# Side-chain swaps in an antibody against a galactitol transporter subunit

The target is subunit IIB of the PTS galactitol transporter from Bacillota. The site combines a small loop of glycine and serine, partly hydrophobic helices and a polar strand.

Target sequence: MKKIIVACGSGIATSTVALTKIKTGLESRGKLEDIQFVQTSLSELPTLVEGASVIVTTAQGGDGFGVPVVSGLGLITGIGVDKVIDDIIEKANL

Starting antibody Fv: VH: QVELVQSGAEVKKPGESLKISCKGSGYNFTDYIIGWVRQAPGKGLEWMGIIIIILDLIRYSPSFQGQVTISADKSISTAYLQWSSLKASDTAMYYCATNTIYDSGAYYWGQGTLVTVSS VL: DIALTQPASVSGSPGQSITISCTGTSSDGRRVIAFSWYQQHPGKAPKLMIYDVSKRPSGVSNRFSGSKSGNTASLTISGLQAEDEADYYCSSDAEDSILYVFGGGTKLTVL

A model of the two together, with the target as the first chain:
Amino acid sequence: MKKIIVACGSGIATSTVALTKIKTGLESRGKLEDIQFVQTSLSELPTLVEGASVIVTTAQGGDGFGVPVVSGLGLITGIGVDKVIDDIIEKANL
Amino acid sequence: QVELVQSGAEVKKPGESLKISCKGSGYNFTDYIIGWVRQAPGKGLEWMGIIIIILDLIRYSPSFQGQVTISADKSISTAYLQWSSLKASDTAMYYCATNTIYDSGAYYWGQGTLVTVSS
Amino acid sequence: DIALTQPASVSGSPGQSITISCTGTSSDGRRVIAFSWYQQHPGKAPKLMIYDVSKRPSGVSNRFSGSKSGNTASLTISGLQAEDEADYYCSSDAEDSILYVFGGGTKLTVL
Repeated sequence: MKKIIVACGSGIATSTVALTKIKTGLESRGKLEDIQFVQTSLSELPTLVEGASVIVTTAQGGDGFGVPVVSGLGLITGIGVDKVIDDIIEKANL
Repeated sequence: QVELVQSGAEVKKPGESLKISCKGSGYNFTDYIIGWVRQAPGKGLEWMGIIIIILDLIRYSPSFQGQVTISADKSISTAYLQWSSLKASDTAMYYCATNTIYDSGAYYWGQGTLVTVSS
Repeated sequence: DIALTQPASVSGSPGQSITISCTGTSSDGRRVIAFSWYQQHPGKAPKLMIYDVSKRPSGVSNRFSGSKSGNTASLTISGLQAEDEADYYCSSDAEDSILYVFGGGTKLTVL
């Protein structure tokens, strides 16, 4: 089971939108099976990062835990959505 | 700096329609998330719903779904809250509030629009 | 489906520290996250004091601090001053809807 963290810095609204788009993008590529999603804020990230395969952020941050970080901002703007999904697949080895 | 300016106070009768506005300035409007908040006289704050401008994505609190319409006009950097038929229970202060999609910690509030609905 | 519960009132004397609690509950057991705190003086719009549990916006005094333990967020005001007398609201995101919710509010009295 792979653990994917979706983190925001100021509110959950953007991470919920991002999470929804991640699930849709992974499902369309047959990559949704056996994934644990954890939705959190950046301030709570240190308590949740253990065992994570990738961190997807909608804000600056998330570095320094030895876990790959993917910017999820494109999921919010609608620009480069497929590239973000492909980066998640690559970085989490899905 | 980011500023939210709301339309002026309204005195209405039950059954009338109303559209109040919230005009943003000082930042690119498409980067805003605009929320509407109700405060009945002497009562607490209630989130009514939000619009994520760049996505044209609108979500309502369950208590307000079907009771109001949230919209925006990007060409004039303005968000709206609208009733098709006001009730006396709609008497309240209405605030717009915003942050940006870039998670900057920059939260701003309009000055409020007092809506009074009485016969 | 998230509800936030605050005490109706708290009080303190000038110079003291006080803490206002905000306990979140959800009908499906999900975590309540991303707590924010707003200050509202009578007749004024609310002002953001704390976001993302513990972060202060620019221009907010470091006398205001936030923390969280489990599903209970806390706002602490140190060095209490007369102008701190106001209503305080916690807020958090609602599940599955990109919605925020407010707590019922806490009236702070400075005696």

Every structure and binding effect described here is a computed prediction, not a measurement. H: and L: mark the antibody's heavy and light chains, target residues have no prefix, and numbering is sequential along each chain. Each mutant is built on the baseline, the best design so far.

## H:Y107N

Does predicted binding drop with H:Y107N?

No, it holds about steady, and the baseline stays. Tyrosine hydrogen-bonds to the S10 backbone, whereas asparagine makes no lasting contact. H:D103 also loses some loop contacts, but H:S104 meets S10 and L:Y100 meets G11, which may compensate.

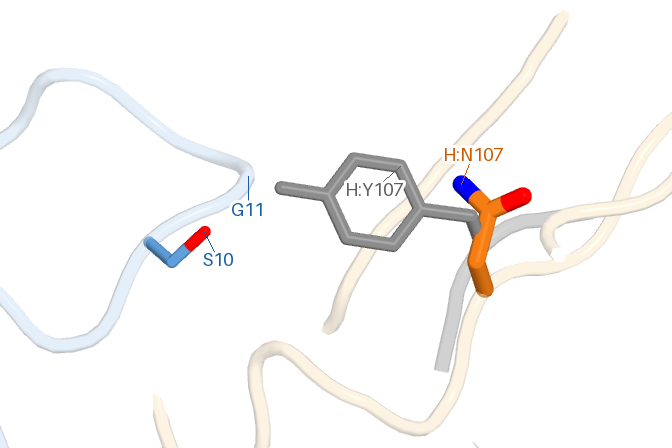
H:Y107N near S10 and G11, with the old side chain gray, the new one orange and target residues blue. Throughout, dashed lines are the polar contacts of just the one model drawn; only those that persist from model to model count as bonds in the text.

## H:Y32L + L:I98F

Which is predicted to bind more strongly, H:Y32L + L:I98F or the baseline?

The mutant, which becomes the baseline. L:I98 rests against A13 and T16, while phenylalanine covers T16 and V17, plausibly suiting this nonpolar helix face. Neither residue at H:32 makes steady contact. The pose shifts, bringing H:I33 and H:W47 onto I12, and neither swap can take sole credit.

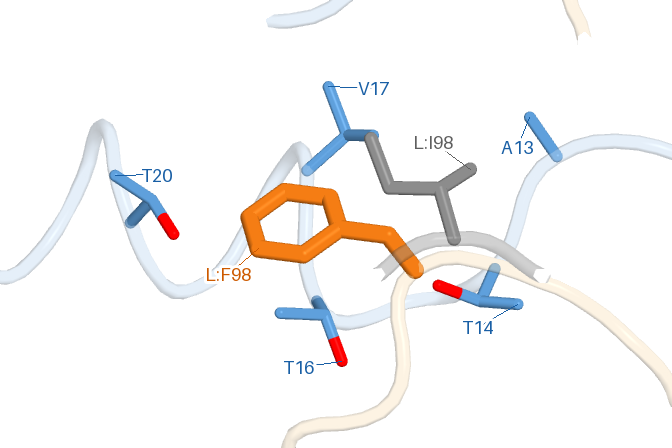
L:I98F beside A13, T16 and V17.

## L:R31N + L:D52H

Is it true that L:R31N + L:D52H would impair recognition?

Yes, predicted recognition suffers greatly. In the baseline, L:R31 bonds to the Q39 backbone and forms a salt bridge with E44, while L:D52 hydrogen-bonds to S41 and S43. The mutant has no reliable pose, so disruption of this polar network is only an inference.

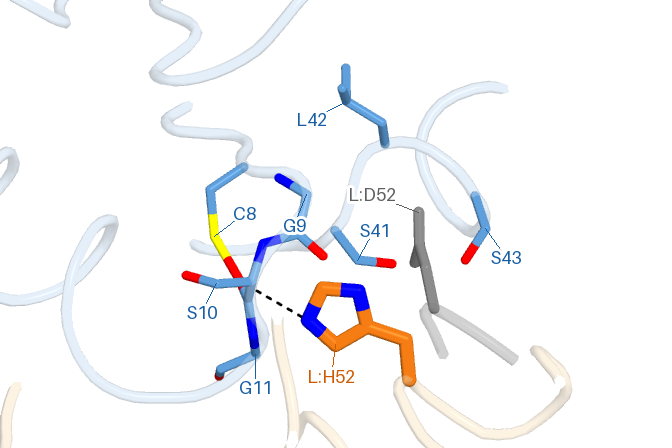
L:D52H beside G9, S41 and S43.

## H:I50V + H:L55T

Is modelled binding lower or higher after H:I50V + H:L55T?

Lower. Valine at H:50 keeps I12 but loses A13. H:L55 lies against I76, whereas threonine only grazes I76 and K21. Both side chains shrink, probably leaving hydrophobic surface less well covered, and a new salt bridge from L:D96 to K23 does not make up the difference.

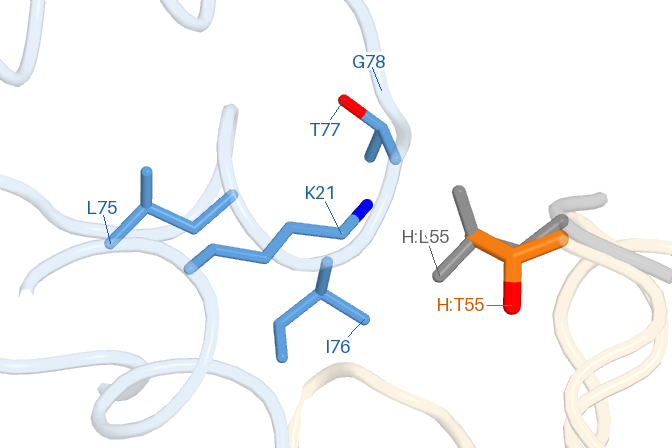
H:L55T near K21 and I76.

## H:I101Y + H:S104Y

Might H:I101Y + H:S104Y make this a weaker binder?

Yes, it is predicted to be weaker. H:Y101 extends isoleucine's I76 contact to T14, L73 and T77, and H:Y104 touches G9 and S10 as serine does. However, H:Y107 loses G11 and H:L57 loses V17, suggesting that the added bulk unsettles other contacts.

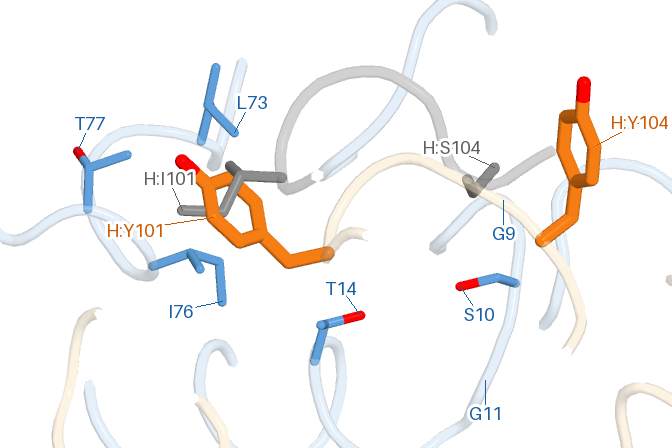
H:S104Y and H:I101Y with G9, S10, L73 and I76.

## H:I50V + L:D96L

Does computed binding fall with H:I50V + L:D96L?

Yes, sharply. In the baseline, H:I50 touches I12 and A13, and the L:D96 backbone bonds to T16 and Q39. The mutant cannot be placed with confidence, so contacts offer no explanation. H:I50V appears in an earlier weaker pair too, but neither pair isolates it.

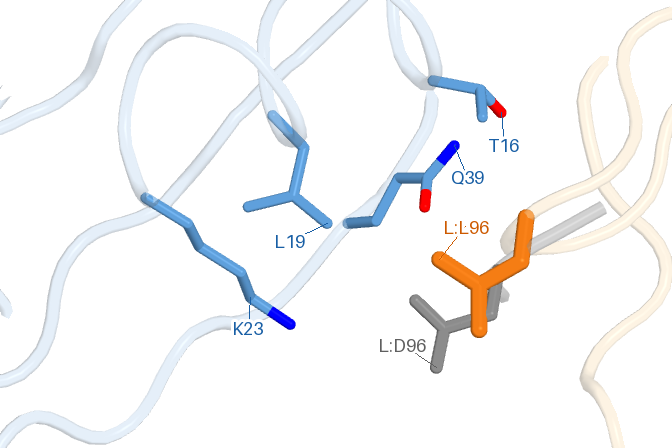
L:D96L near T16, K23 and Q39.

## H:Y107H

Which binds more strongly, H:Y107H or the baseline?

The baseline, by prediction. Tyrosine now bonds to the G11 backbone and lies against G11 and I12, while the shorter histidine holds no steady contact. The pose shifts, and H:I33 and H:W47 leave I12. Since asparagine is tolerated in the starting design, tyrosine's value seems to depend on its surroundings.

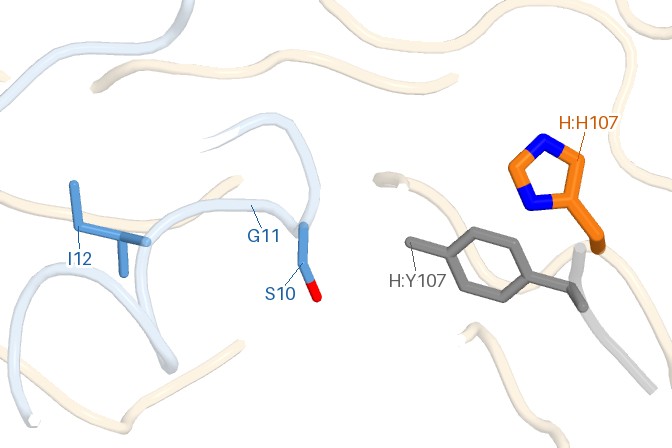
H:Y107H beside S10, G11 and I12.

## L:A34R

Would L:A34R impair recognition of the target?

Yes, the predicted loss is large. Alanine only brushes S41, and no dependable pose emerges with arginine. A long, charged side chain may simply lack room between the target's loop and strand.

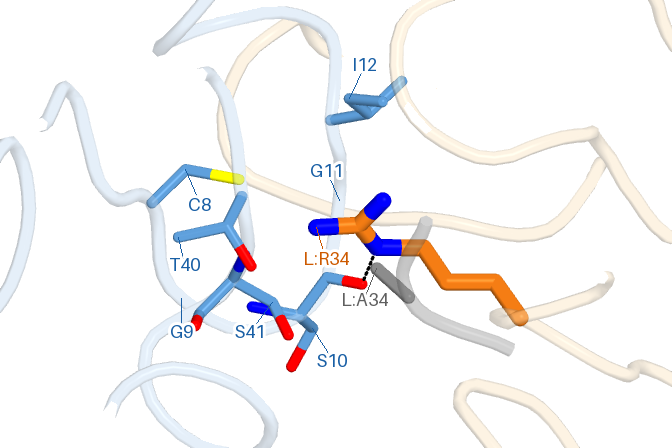
L:A34R near C8, I12 and S41.

## L:I33F

Does L:I33F leave predicted binding lower or higher?

Higher, and the swap joins the baseline. Isoleucine contacts Q39, T40 and S41, and phenylalanine keeps the first two. The L:A34 backbone gains a hydrogen bond to E44, although L:R31 loses its salt bridge there. The flat ring may fit the strand better, but contacts alone do not settle this.

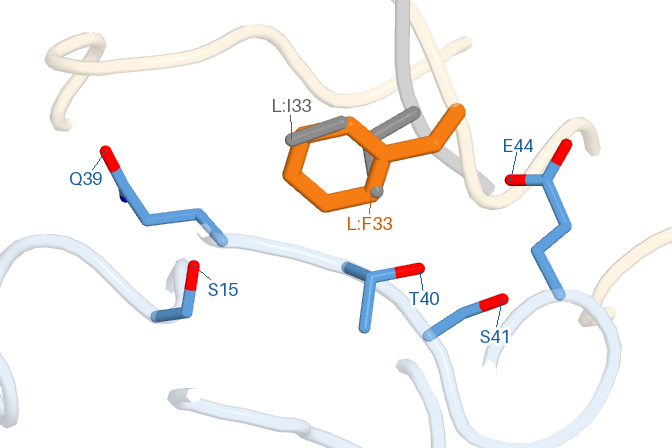
L:I33F beside Q39, T40, S41 and E44.

## H:T98R + L:F98R

Could H:T98R + L:F98R weaken the binder?

Yes, it is predicted to be far weaker. In the baseline, H:T98 skims I12 and L:F98 covers T16 and V17. The mutant's pose is uncertain, but both swaps would bring charge toward nonpolar surface, where shedding water is costly.

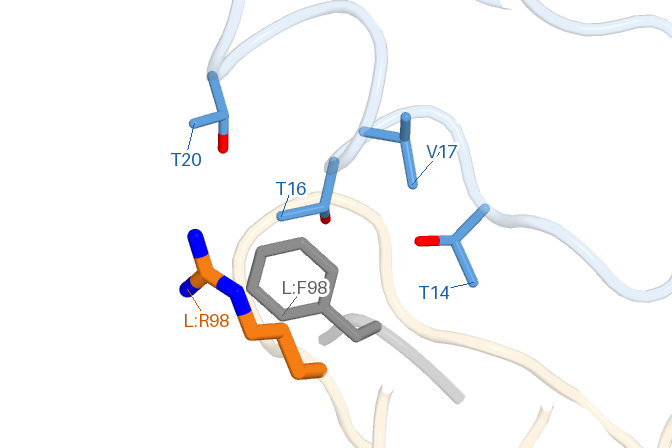
L:F98R, overlaid on the earlier design's pose, near T16 and V17.

## L:D93G + L:Y100R

Does modelled binding decline with L:D93G + L:Y100R?

No, it climbs, and both swaps are carried forward. L:D93 touches T14, whereas glycine just grazes I12. L:Y100 contacts G11, I12 and T14 and bonds to the G11 backbone; arginine bonds to the S10 backbone instead. H:D103 and H:G105 gain hydrogen bonds to the loop as H:I33 and H:W47 leave I12. Glycine may make room for arginine, but their effects cannot be separated.

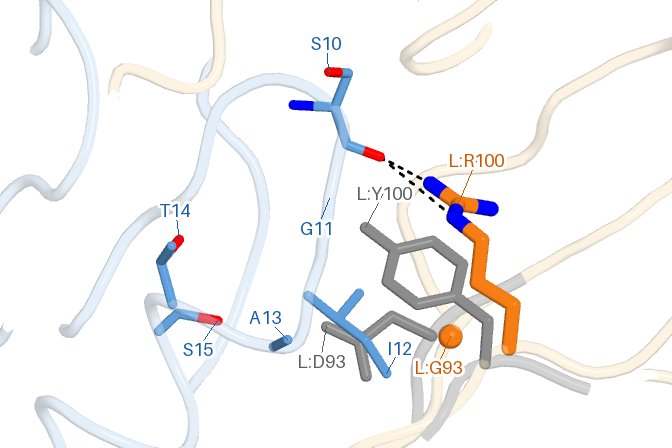
L:Y100R and L:D93G with S10, G11, I12 and T14.

## H:I54Y + L:F33M

Between H:I54Y + L:F33M and the baseline, which is expected to bind better?

The baseline. H:54 touches T77 with either side chain. L:F33 now spans I12, Q39, T40 and S41, while methionine misses S41, and H:D103 loses A59. A flexible chain may cover the strand less well than a ring, though H:I54Y could also contribute.

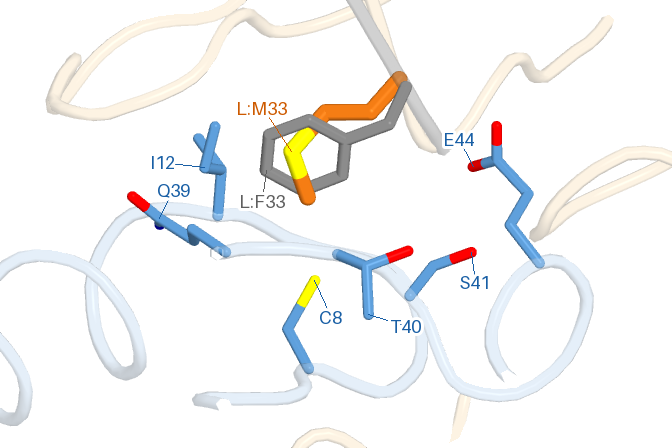
L:F33M beside I12, Q39, T40 and S41.

## H:I54V + L:F98R

Is it true that H:I54V + L:F98R would hurt recognition?

Yes, predicted recognition worsens. Valine keeps isoleucine's contact with T77. Arginine at L:98 gives up the ring's packing against T16 and V17 and scarcely reaches A13 and T16, while H:L55 moves from V17 to I76. Uncovering V17 is a plausible cost of the pair.

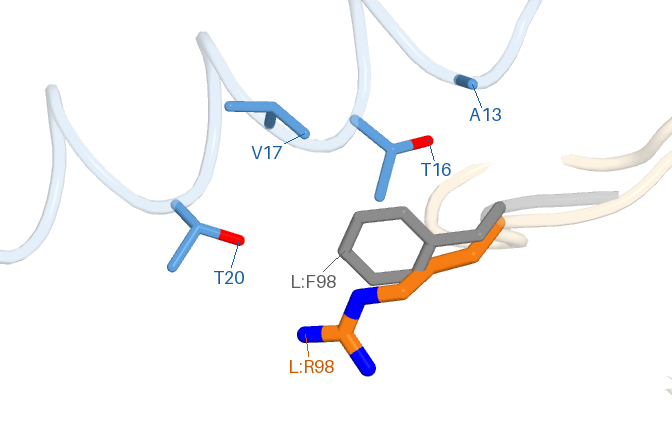
L:F98R near A13, T16 and V17.

## L:A34F + L:R100Y

Is computed binding lower or higher after L:A34F + L:R100Y?

Lower. Phenylalanine reaches C8, G11, I12 and S41 but lacks alanine's backbone bond to E44. Tyrosine at L:100 trades arginine's S10 bond for packing and a hydrogen bond at I12. H:D103 loses its bonds to the G9 and S10 backbone, which may outweigh the added contacts.

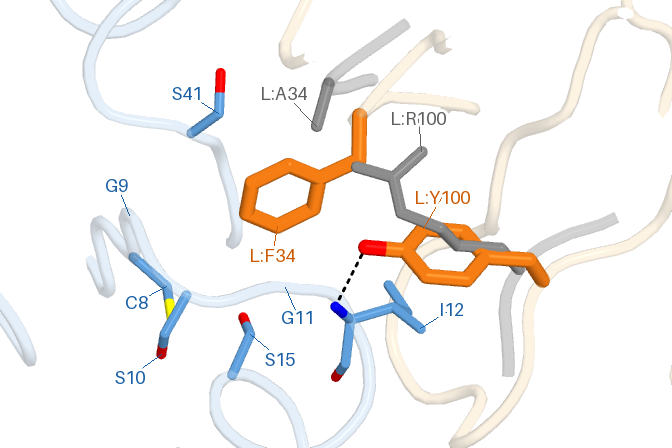
L:A34F and L:R100Y with C8, S10, I12 and S41.

## L:S97D

Might L:S97D make the antibody a weaker binder?

No, it is predicted to be about equivalent, and the baseline keeps serine. Both residues bond to T16 through their backbone, which probably explains the tolerance. New contacts between L:E95 and Q39 bring no clear benefit.

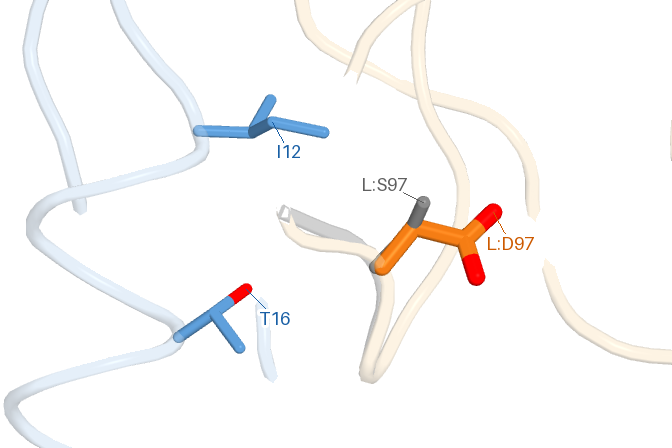
L:S97D near I12 and T16.

## H:I101Y + L:R31K

Does predicted binding drop with H:I101Y + L:R31K?

Yes, it drops. Tyrosine again broadens the I76 contact, adding L73 and T77. Lysine, lacking arginine's branched hydrogen-bonding tip, loses the Q39 backbone, and H:G105 releases S10. Either swap could be responsible.

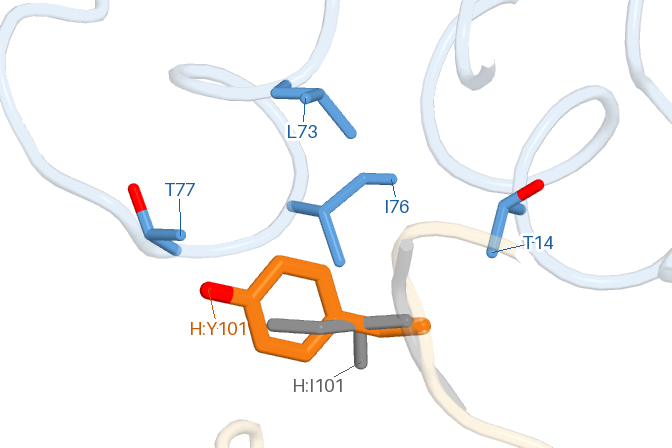
H:I101Y beside L73, I76 and T77.

## H:Y102V + H:Y107R

Which holds the target more strongly, H:Y102V + H:Y107R or the baseline?

The prediction favors the baseline. Valine preserves the L73 contact, but arginine replaces none of the bonds from H:Y107 to the S10 and G11 backbone. H:D103 also loses its bond to the S10 backbone, so a looser grip on the loop is a likely cause.

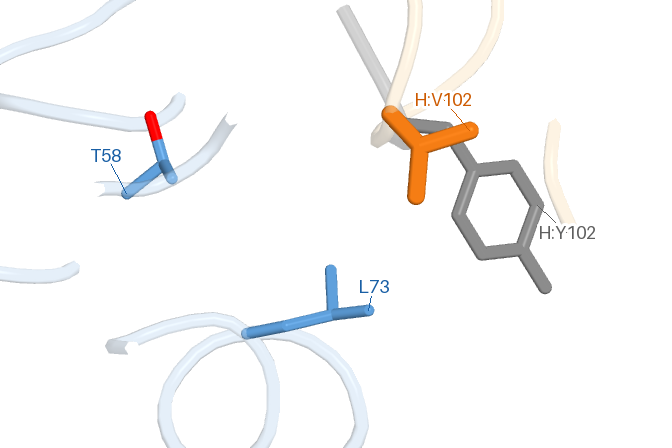
H:Y102V near T58 and L73.

## What this target wants from a binder

The best design carries H:Y32L + L:I33F + L:D93G + L:I98F + L:Y100R. It is predicted to bind far better than the start, with a confidently modelled interface.

Final sequence: VH: QVELVQSGAEVKKPGESLKISCKGSGYNFTDLIIGWVRQAPGKGLEWMGIIIIILDLIRYSPSFQGQVTISADKSISTAYLQWSSLKASDTAMYYCATNTIYDSGAYYWGQGTLVTVSS VL: DIALTQPASVSGSPGQSITISCTGTSSDGRRVFAFSWYQQHPGKAPKLMIYDVSKRPSGVSNRFSGSKSGNTASLTISGLQAEDEADYYCSSGAEDSFLRVFGGGTKLTVL

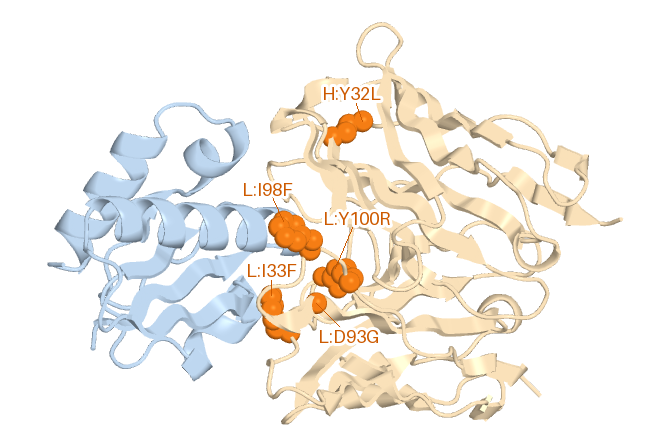
The final complex, with the target pale blue, the binder pale orange and side chains that differ from the start as orange spheres.

The predictions favor a web of hydrogen bonds around G9, S10 and G11, supplied by H:N99, H:D103, H:Y107, the H:G105 backbone and L:R100, the last paired with glycine at L:93. On the helices they favor nonpolar cover: L:F98 over T16 and V17, H:L55 on V17, and H:Y102, H:I101 and H:I54 on L73, I76 and T77 respectively.

Along the strand and just beyond it, the preferred arrangement is an aromatic L:F33 beside a small L:A34. Polar partners surround them, with L:R31 at Q39, L:D52 at S41 and S43, and L:K68 at E44.

The predictions argue against bulk at L:34, arginine at L:98, tyrosine at H:101, smaller residues at H:50 and H:55, and replacing L:R31, L:D52 or a well-engaged H:Y107. Much of that evidence comes from paired swaps. Extra packing is generally not favored when it costs hydrogen bonds to the target's loop.